Interviewer: What surface does this binder cover on its target, an S24 family peptidase from Candidatus Scatomorpha? We start from a 70-residue minibinder.

The target sequence, possibly one domain of the protein, is: MDRNWTEHIPPEGSGADYAVTVEGDELEPYIKKGAVACIKRGAEIRDGDVGLFFADGRMVFRQYCEDWAGNVYLFCVNRKRPELDIRLPKSESAPVCSFGKVLLDTEVPLP

The starting binder is: NKIVNVPLKELKELVKLVVETYGAVSEEEVKKVIKTKDVKKLLREYYGDDADDVINAVMYMMIRYVAAQQ

Structure prediction before any mutation:
């Protein structure tokens, strides 16, 4: 995952700006390990959106949620891996950097 | 919390430019280079008012770039 992110030309008509190989299992069952995620750069991230983020010192694919108190949750889409969930309390003010929204054919329910 | 949009292609170009310009070959050197006046000015040119919010993501990518060169 780390040396050079392999960017791919996204499928025509997908609406994506670029595509990236998903090297881990964090997007299963929606995108399998080793498959390609299609990403719309600059898209607004809303509750429930899946995106590519820099958070907690690393680059991760996660599902974004912000509660009413301003705490941010970056849930692992693969619910078999809940230890990968990231909680960012409001009082720890490091911003989340977004590299874009992952485009999926179906909505991922929040846990 | 604040979400900052960071275009990945431009980030990768910036990272390559900075590492190659200053000759950073280690994590320690990256941490020194990212704090310099010249690099902070460059971050402001790329990211404007968001520069301070993205600096840690830039540093992370610089470290990964340098590690990949070894």
């Amino acid at each position: 995952m780390d040396r050079n992110w392999t960017e791919h030309i996204p499928p025509e008509g997908s609406g994506a700006d670029y595509a990236v190989t998903v090297e881990g299992d964090e997007l299963e069952p929606y995108i399998k390990k080793g498959a390609v995620a299609c990403i719309k750069r600059g898209a607004e991230i809303r509750d429930g959106d899946v995106g590519l983020f820099f958070a907690d010192g690393r680059m991760v694919f996660r599902q974004y949620c912000e509660d009413w108190a301003g705490n941010v949750y970056l849930f692992c889409v693969n619910r078999k891996r809940p230890e990968l969930d990231i909680r960012l309390p409001k009082s720890e003010s490091a911003p989340v950097c977004s590299f874009g929204k992952v485009l999926l054919d179906t909505e991922v329910p929040l846990p | 919390n604040k979400i900052v949009n960071v275009p990945l292609k431009e980030l990768k170009e910036l990272v390559k430019l900075v590492v190659e310009t200053y000759g950073a070959v280690s994590e320690e050197e990256v941490k020194k280079v990212i704090k310099t006046k010249d690099v902070k000015k460059l971050l402001r040119e790329y990211y404007g008012d968001d520069a301070d919010d993205v600096i840690n993501a830039v540093m992370y990518m610089m470290i990964r770039y340098v590690a990949a060169q070894q």

Designer: It covers a set of strands and the loops beside them. The binder's first strand and its neighbours pair backbone to backbone with target Val96 and Ser98, while its first and fourth helices lie against an aromatic surface that includes target Trp5, Tyr18, Phe54 and Phe99. All the structures and binding effects we discuss are computed predictions, not laboratory measurements.

Interviewer: The first step makes two changes in the binder, K12W and R64D. What happens?

Designer: Lys12, in the first helix, forms a salt bridge with target Glu7, and Arg64, in the fourth, rests against target Asp2. The pair is predicted to be harmless but no better, so it is not kept. Trp12 lies against target Trp5, while Asp64 only grazes target Asn4. Other contacts come and go, and the gains may simply offset the losses.

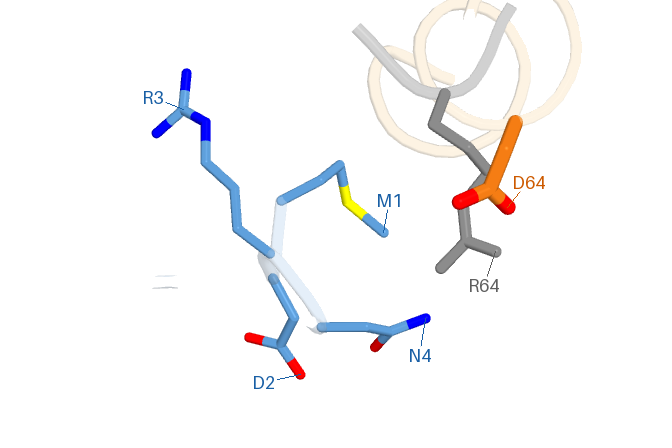
The R64D change near target Asp2, Arg3 and Asn4, with the old side chain gray, the new one orange and target residues blue. Only one of the repeated predictions is pictured each time, with dashes for its possible hydrogen bonds; only those that persist from model to model count as bonds in the text.

Interviewer: What about N1G with A57R?

Designer: Binder Asn1 touches target Val72, and Ala57, in the fourth helix, sits against target Phe54. This is predicted to be harmful, and the binder has no reliable placement. A long, charged arginine may fit poorly where a methyl group meets an aromatic ring, though the glycine could also contribute.

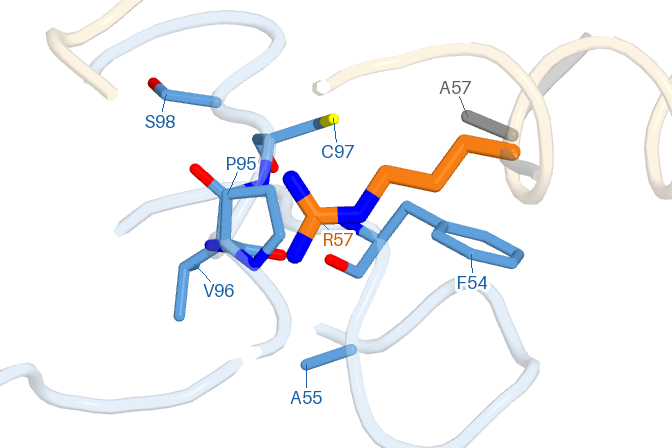
A57R, laid onto the earlier design's pose, near target Phe54, Pro95 and Cys97.

Interviewer: How do V6Y and R64K fare?

Designer: Binder Val6 nestles against target Cys97 and Phe99 and shares a backbone hydrogen bond with target Ser98; Arg64 meets target Asp2. These changes are also predicted to be harmful, with the binding position uncertain. Lysine preserves the charge, so crowding by tyrosine seems the likelier cause.

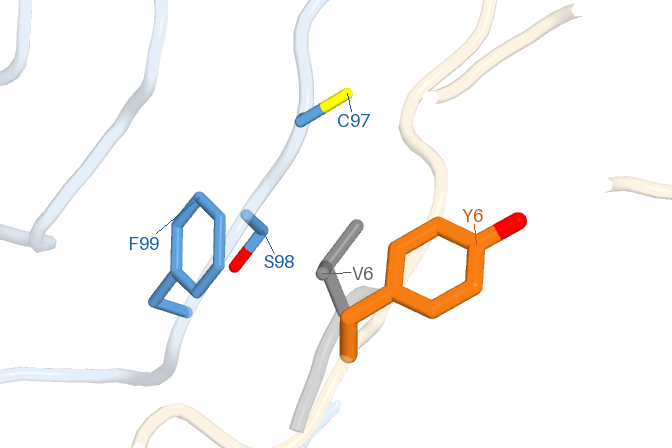
V6Y beside target Cys97, Ser98 and Phe99.

Interviewer: And I3H with V4N, in the binder's strand?

Designer: Ile3 lies against target Ile45 and Tyr64, and the Val4 backbone pairs with target Val96 and Ser98. Replacing both is predicted to be harmful, and no dependable arrangement emerges. Isoleucine and valine favor strands, so polar substitutes may weaken both the pairing and the hydrophobic contact.

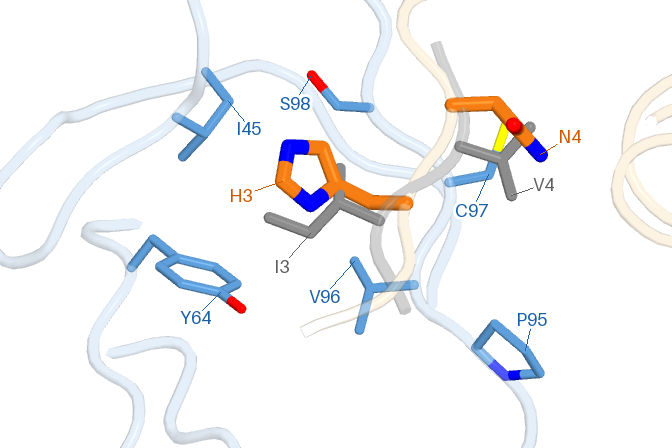
I3H and V4N near target Ile45, Tyr64, Val96 and Ser98.

Interviewer: What does V6Y do alongside K9F?

Designer: Binder Val6 sits on target Cys97 and Phe99, whereas Lys9 only brushes target Arg41. The combination is predicted to be harmful, and its contacts cannot be read with confidence. Two unfavorable steps share Tyr6, which suggests limited room there, although neither tests it alone.

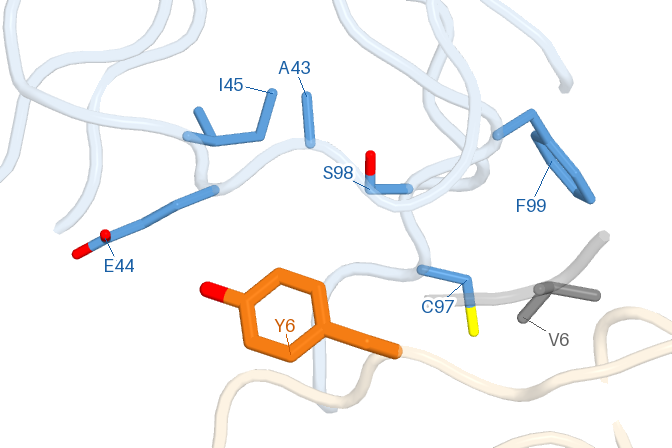
V6Y, overlaid on the earlier design's pose, near target Ile45, Cys97 and Phe99.

Interviewer: What comes of I3V with D53W?

Designer: Binder Ile3 contacts target Ile45 and Tyr64, and Asp53, in the fourth helix, touches target Pro95. The step is predicted to be harmless, without a gain, so the starting binder remains the best design so far. Val3 keeps both partners and adds target Ser98, while Trp53 covers target Ala94 and Pro95. The added contacts bring no evident advantage.

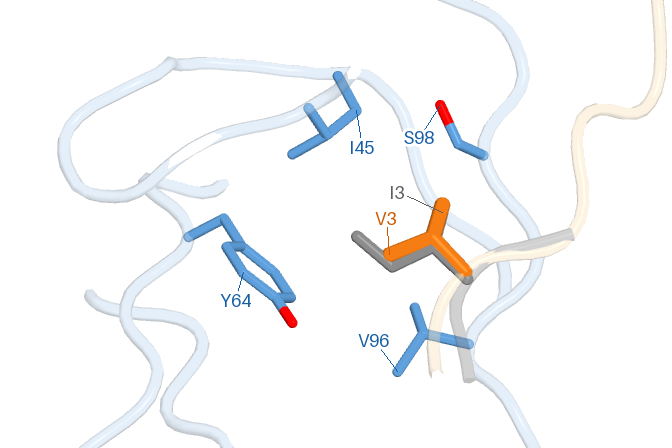
I3V among target Ile45, Tyr64, Val96 and Ser98.

Interviewer: What about N1R and K12Q?

Designer: Binder Asn1 touches target Val72, and Lys12 has its salt bridge to target Glu7. This pair is predicted to be helpful, and both changes carry forward. Arg1 lies along target Val72, Leu88 and Val96 and hydrogen-bonds to the backbone of target Leu88, Pro89, Glu92 and Ala94. Gln12 hardly reaches target Trp5 and Glu7. Arginine's length and hydrogen-bond donors suit exposed backbone carbonyls, which may explain the gain, but the two changes are not separated.

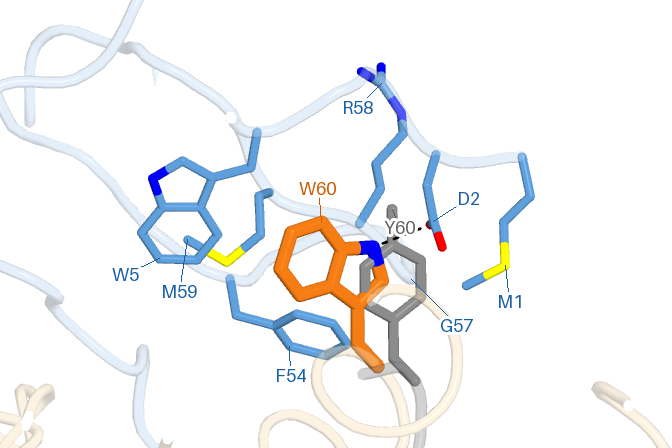
For comparison with the original side chain, Y60W is drawn near target Phe54, Arg58 and Met59.

Interviewer: That Y60W change belongs with V4W, in the step just before N1R and K12Q. How does that pair compare with the starting binder?

Designer: Binder Val4 pairs with target Val96 and Ser98, and Tyr60 rests on target Phe54, Arg58 and Met59. The two tryptophans are predicted to be harmful and are not kept. The binder's position is uncertain, and either bulky ring might disturb the fit. It is the following step, N1R with K12Q, that supplies the best design so far.

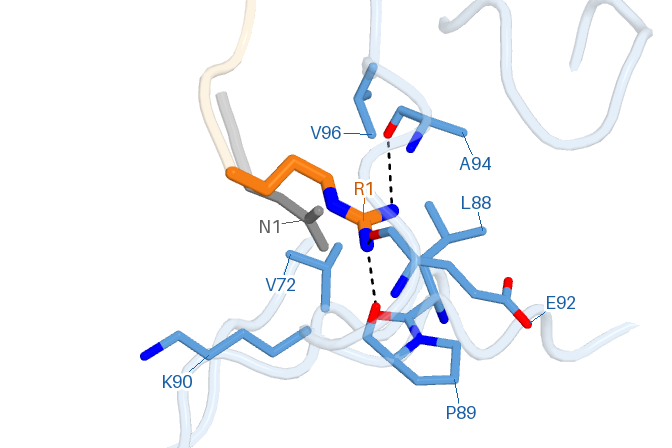
N1R near target Val72, Leu88, Pro89, Glu92, Ala94 and Val96.

Interviewer: On that design, what do R1W and I3D do?

Designer: Binder Arg1 has those backbone hydrogen bonds, and Ile3 covers target Ile45 and Tyr64. The step is predicted to be very harmful, leaving no trustworthy placement. Tryptophan cannot reproduce arginine's bonding, and aspartate puts a charge against a hydrophobic patch; either could be responsible.

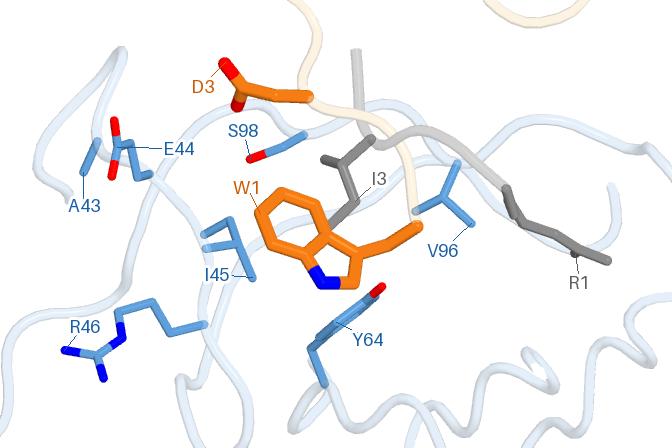
R1W and I3D, laid onto the earlier design's pose, near target Ile45, Tyr64 and Val96.

Interviewer: And V54S with R64L?

Designer: Binder Val54 touches target Cys97, and Arg64 now lies against target Asn4. This too is predicted to be very harmful, with no clear bound arrangement. Serine gives up a hydrophobic contact, while leucine brings a nonpolar group to a polar stretch of the target, so both may be mismatched.

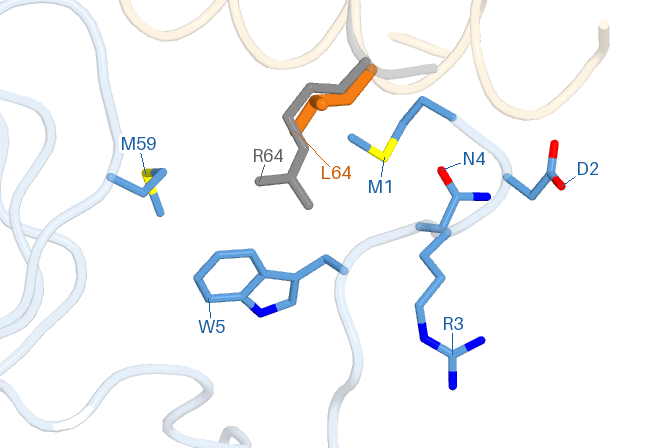
R64L near target Asp2, Arg3, Asn4 and Trp5.

Interviewer: What does I3V do by itself?

Designer: Binder Ile3 rests on target Ile45 and Tyr64. Shortening it is predicted to be harmless, but without benefit, so isoleucine stays. Val3 holds both contacts, though binder Arg1 loses its bond to target Glu92. A smaller branched hydrophobic residue apparently suffices.

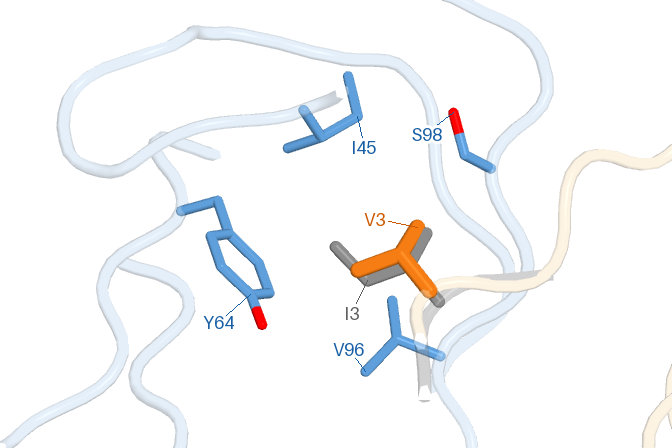
I3V beside target Ile45 and Tyr64.

Interviewer: And R64Q by itself?

Designer: Binder Arg64 leans on target Asn4. The change is predicted to be very helpful and joins the best design so far. Gln64 hydrogen-bonds to the backbone of target Asp2. Binder Lys9 and Gln12 gain hydrogen bonds to target Glu7 and Trp5 respectively, although binder Leu8 loses target Trp5 and binder Val54 loses target Cys97. Here a single change earns the credit. A neutral amide may suit this loop because it can hydrogen-bond without bringing positive charge near target Arg3.

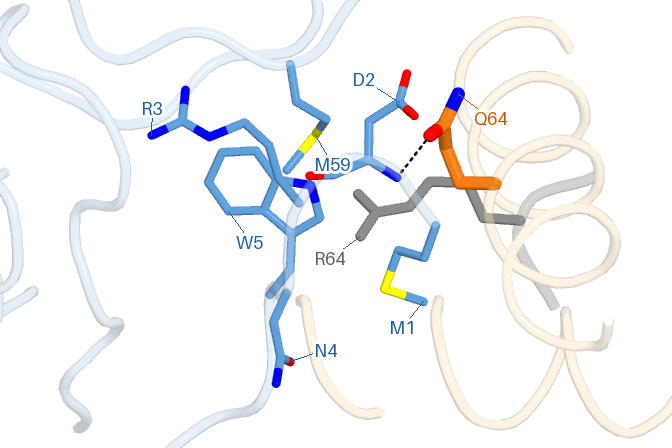
R64Q near target Asp2, Arg3, Asn4 and Trp5.

Interviewer: How does L11M fare?

Designer: Leu11, in the binder's first helix, sits against target Phe99. Methionine is predicted to be harmless, with no improvement, and is not adopted. It keeps that contact, and binder Met61 also reaches the ring. Either hydrophobic side chain seems adequate.

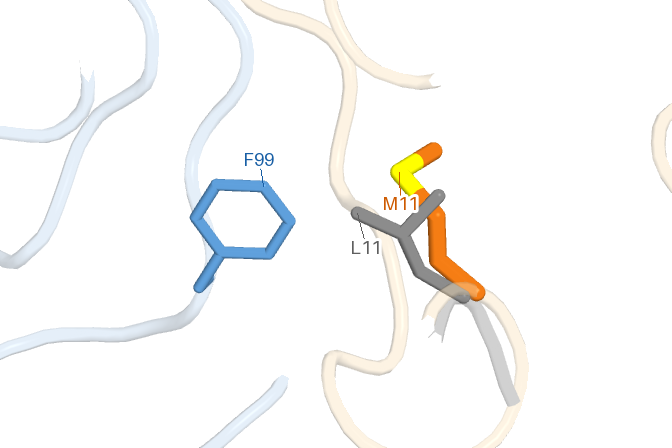
L11M beside target Phe99.

Interviewer: What about P7V with Q12R?

Designer: Pro7, in a binder loop, has no consistent partner, and Gln12 bonds to the backbone of target Trp5. Together the changes are predicted to be helpful, and both are kept. Val7 meets target Arg41, and Arg12 bonds to the backbone of target Asn4. Binder Leu8 regains target Trp5 and binder Gln64 bonds to target Arg3, while binder Arg1 slips off target Val96. The new contacts or a less constrained loop could account for the gain, so neither change can claim it alone.

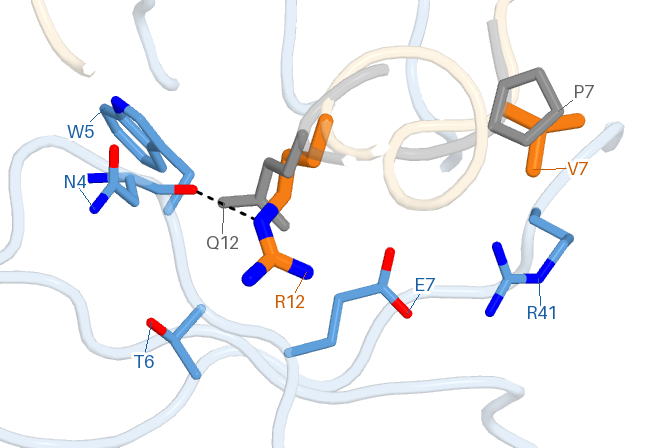
Q12R and P7V with target Asn4, Trp5, Glu7 and Arg41.

Interviewer: What follows from D53R and A67N?

Designer: Binder Asp53 touches target Pro95, and Ala67 touches target Arg3. The pair is predicted to be harmless, but offers nothing extra and is left out. Both replacements keep the same partners. Tolerance of a charge reversal suggests that charge matters little at binder position 53.

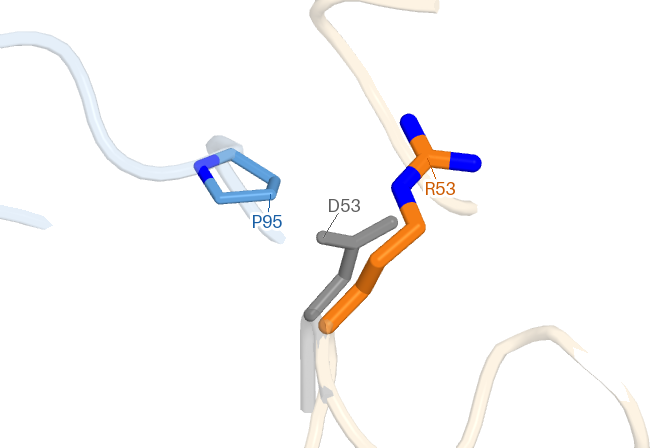
D53R beside target Pro95.

Interviewer: And N5Q with Y60R?

Designer: Binder Asn5 skims target Gly42, Ala43 and Ser98, while Tyr60 lies across target Phe54, Arg58 and Met59. This step is predicted to be very harmful. Gln5 gains contact with target Gly42 and a bond to the backbone of target Ala43, but Arg60 retains only target Phe54. Binder Gln64 also loses its bond to target Arg3. Losing the tyrosine's broad ring, and adding a positive charge near target Arg58, is a plausible cause, though it is not isolated.

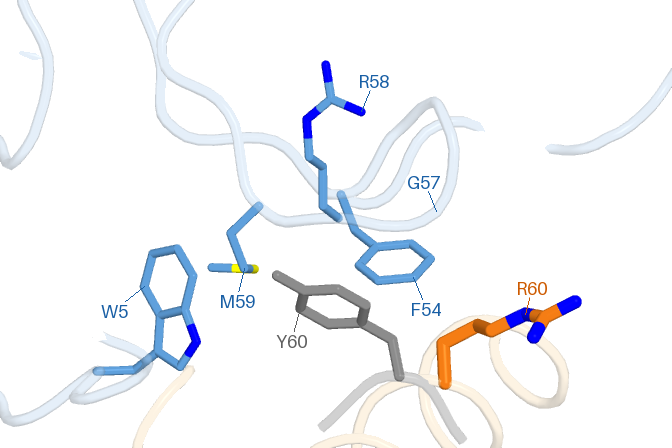
Y60R near target Phe54, Arg58 and Met59.

Interviewer: What do L8E and A57V do?

Designer: Binder Leu8 sits among target Trp5, Glu7, Tyr18 and Phe99, and Ala57 faces target Phe54. The combination is predicted to be very harmful. Glu8 stays among the rings and forms a salt bridge with target Arg41, but approaches the like charge of target Glu7. Val57 touches target Phe54, Cys97 and Phe99. Burying a carboxylate may cost more than the salt bridge returns, and valine could add crowding.

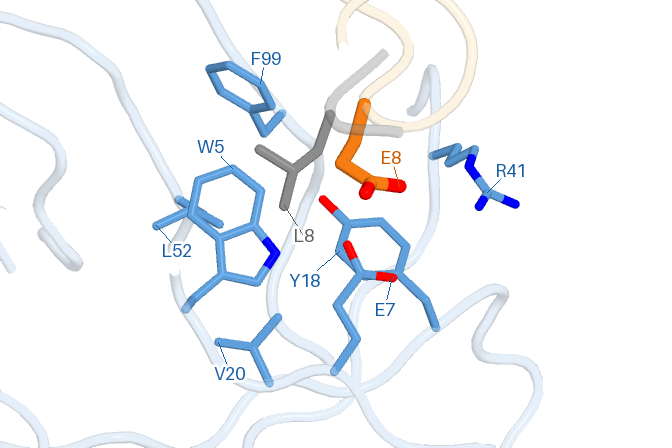
L8E among target Trp5, Glu7, Tyr18, Arg41 and Phe99.

Interviewer: What about A67S?

Designer: Binder Ala67 rests against target Arg3. Serine is predicted to be harmless, with no advantage, so alanine stays. Ser67 makes the same contact, and its hydroxyl appears to add little.

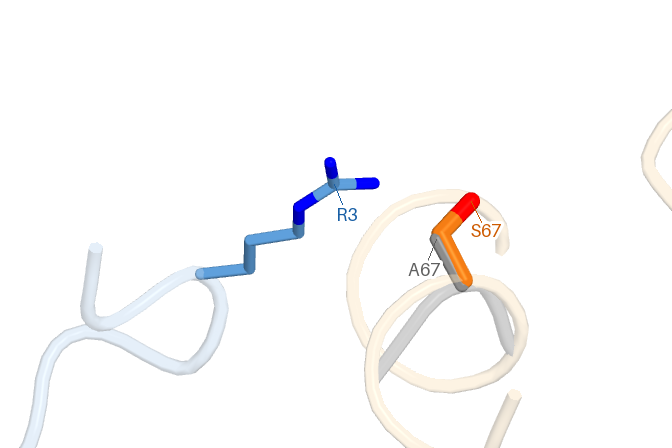
A67S beside target Arg3.

Interviewer: Which design comes out best overall?

Designer: The one carrying N1R, P7V, K12R and R64Q relative to the start. It is predicted to be far better than the starting binder, with a confidently modelled interface.

Its sequence is: RKIVNVVLKELRELVKLVVETYGAVSEEEVKKVIKTKDVKKLLREYYGDDADDVINAVMYMMIQYVAAQQ

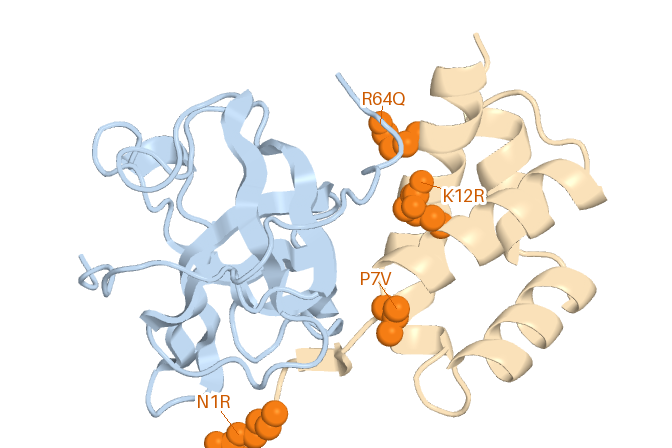
The whole final complex, with the target pale blue, the binder pale orange and side chains that differ from the start as orange spheres.

Interviewer: So what does this target want from a binder?

Designer: The predictions favor backbone pairing of binder Lys2, Val4 and Val6 with the target strand bearing Val96 and Ser98, supported by compact, branched side chains: isoleucine or valine at position 3 and valine at 4 and 6. On the aromatic surface they favor binder Leu8, leucine or methionine at 11, a small Ala57 and the ring of Tyr60.

Along the target's N-terminal loop they favor hydrogen bonding, most clearly from a neutral glutamine at binder position 64. Binder Val7 and Arg12 are supported as a pair. Binder Arg1 also arrives in a helpful pair, although its early contacts are not a steady feature of the final interface. Binder positions 53 and 67 accept the alternatives tried.

The predictions argue against charges at binder positions 3, 8, 57 and 60, large rings at 4 and 6, and serine at 54 combined with leucine at 64. Each of those warnings comes from paired changes, so the blame on any one residue remains an inference.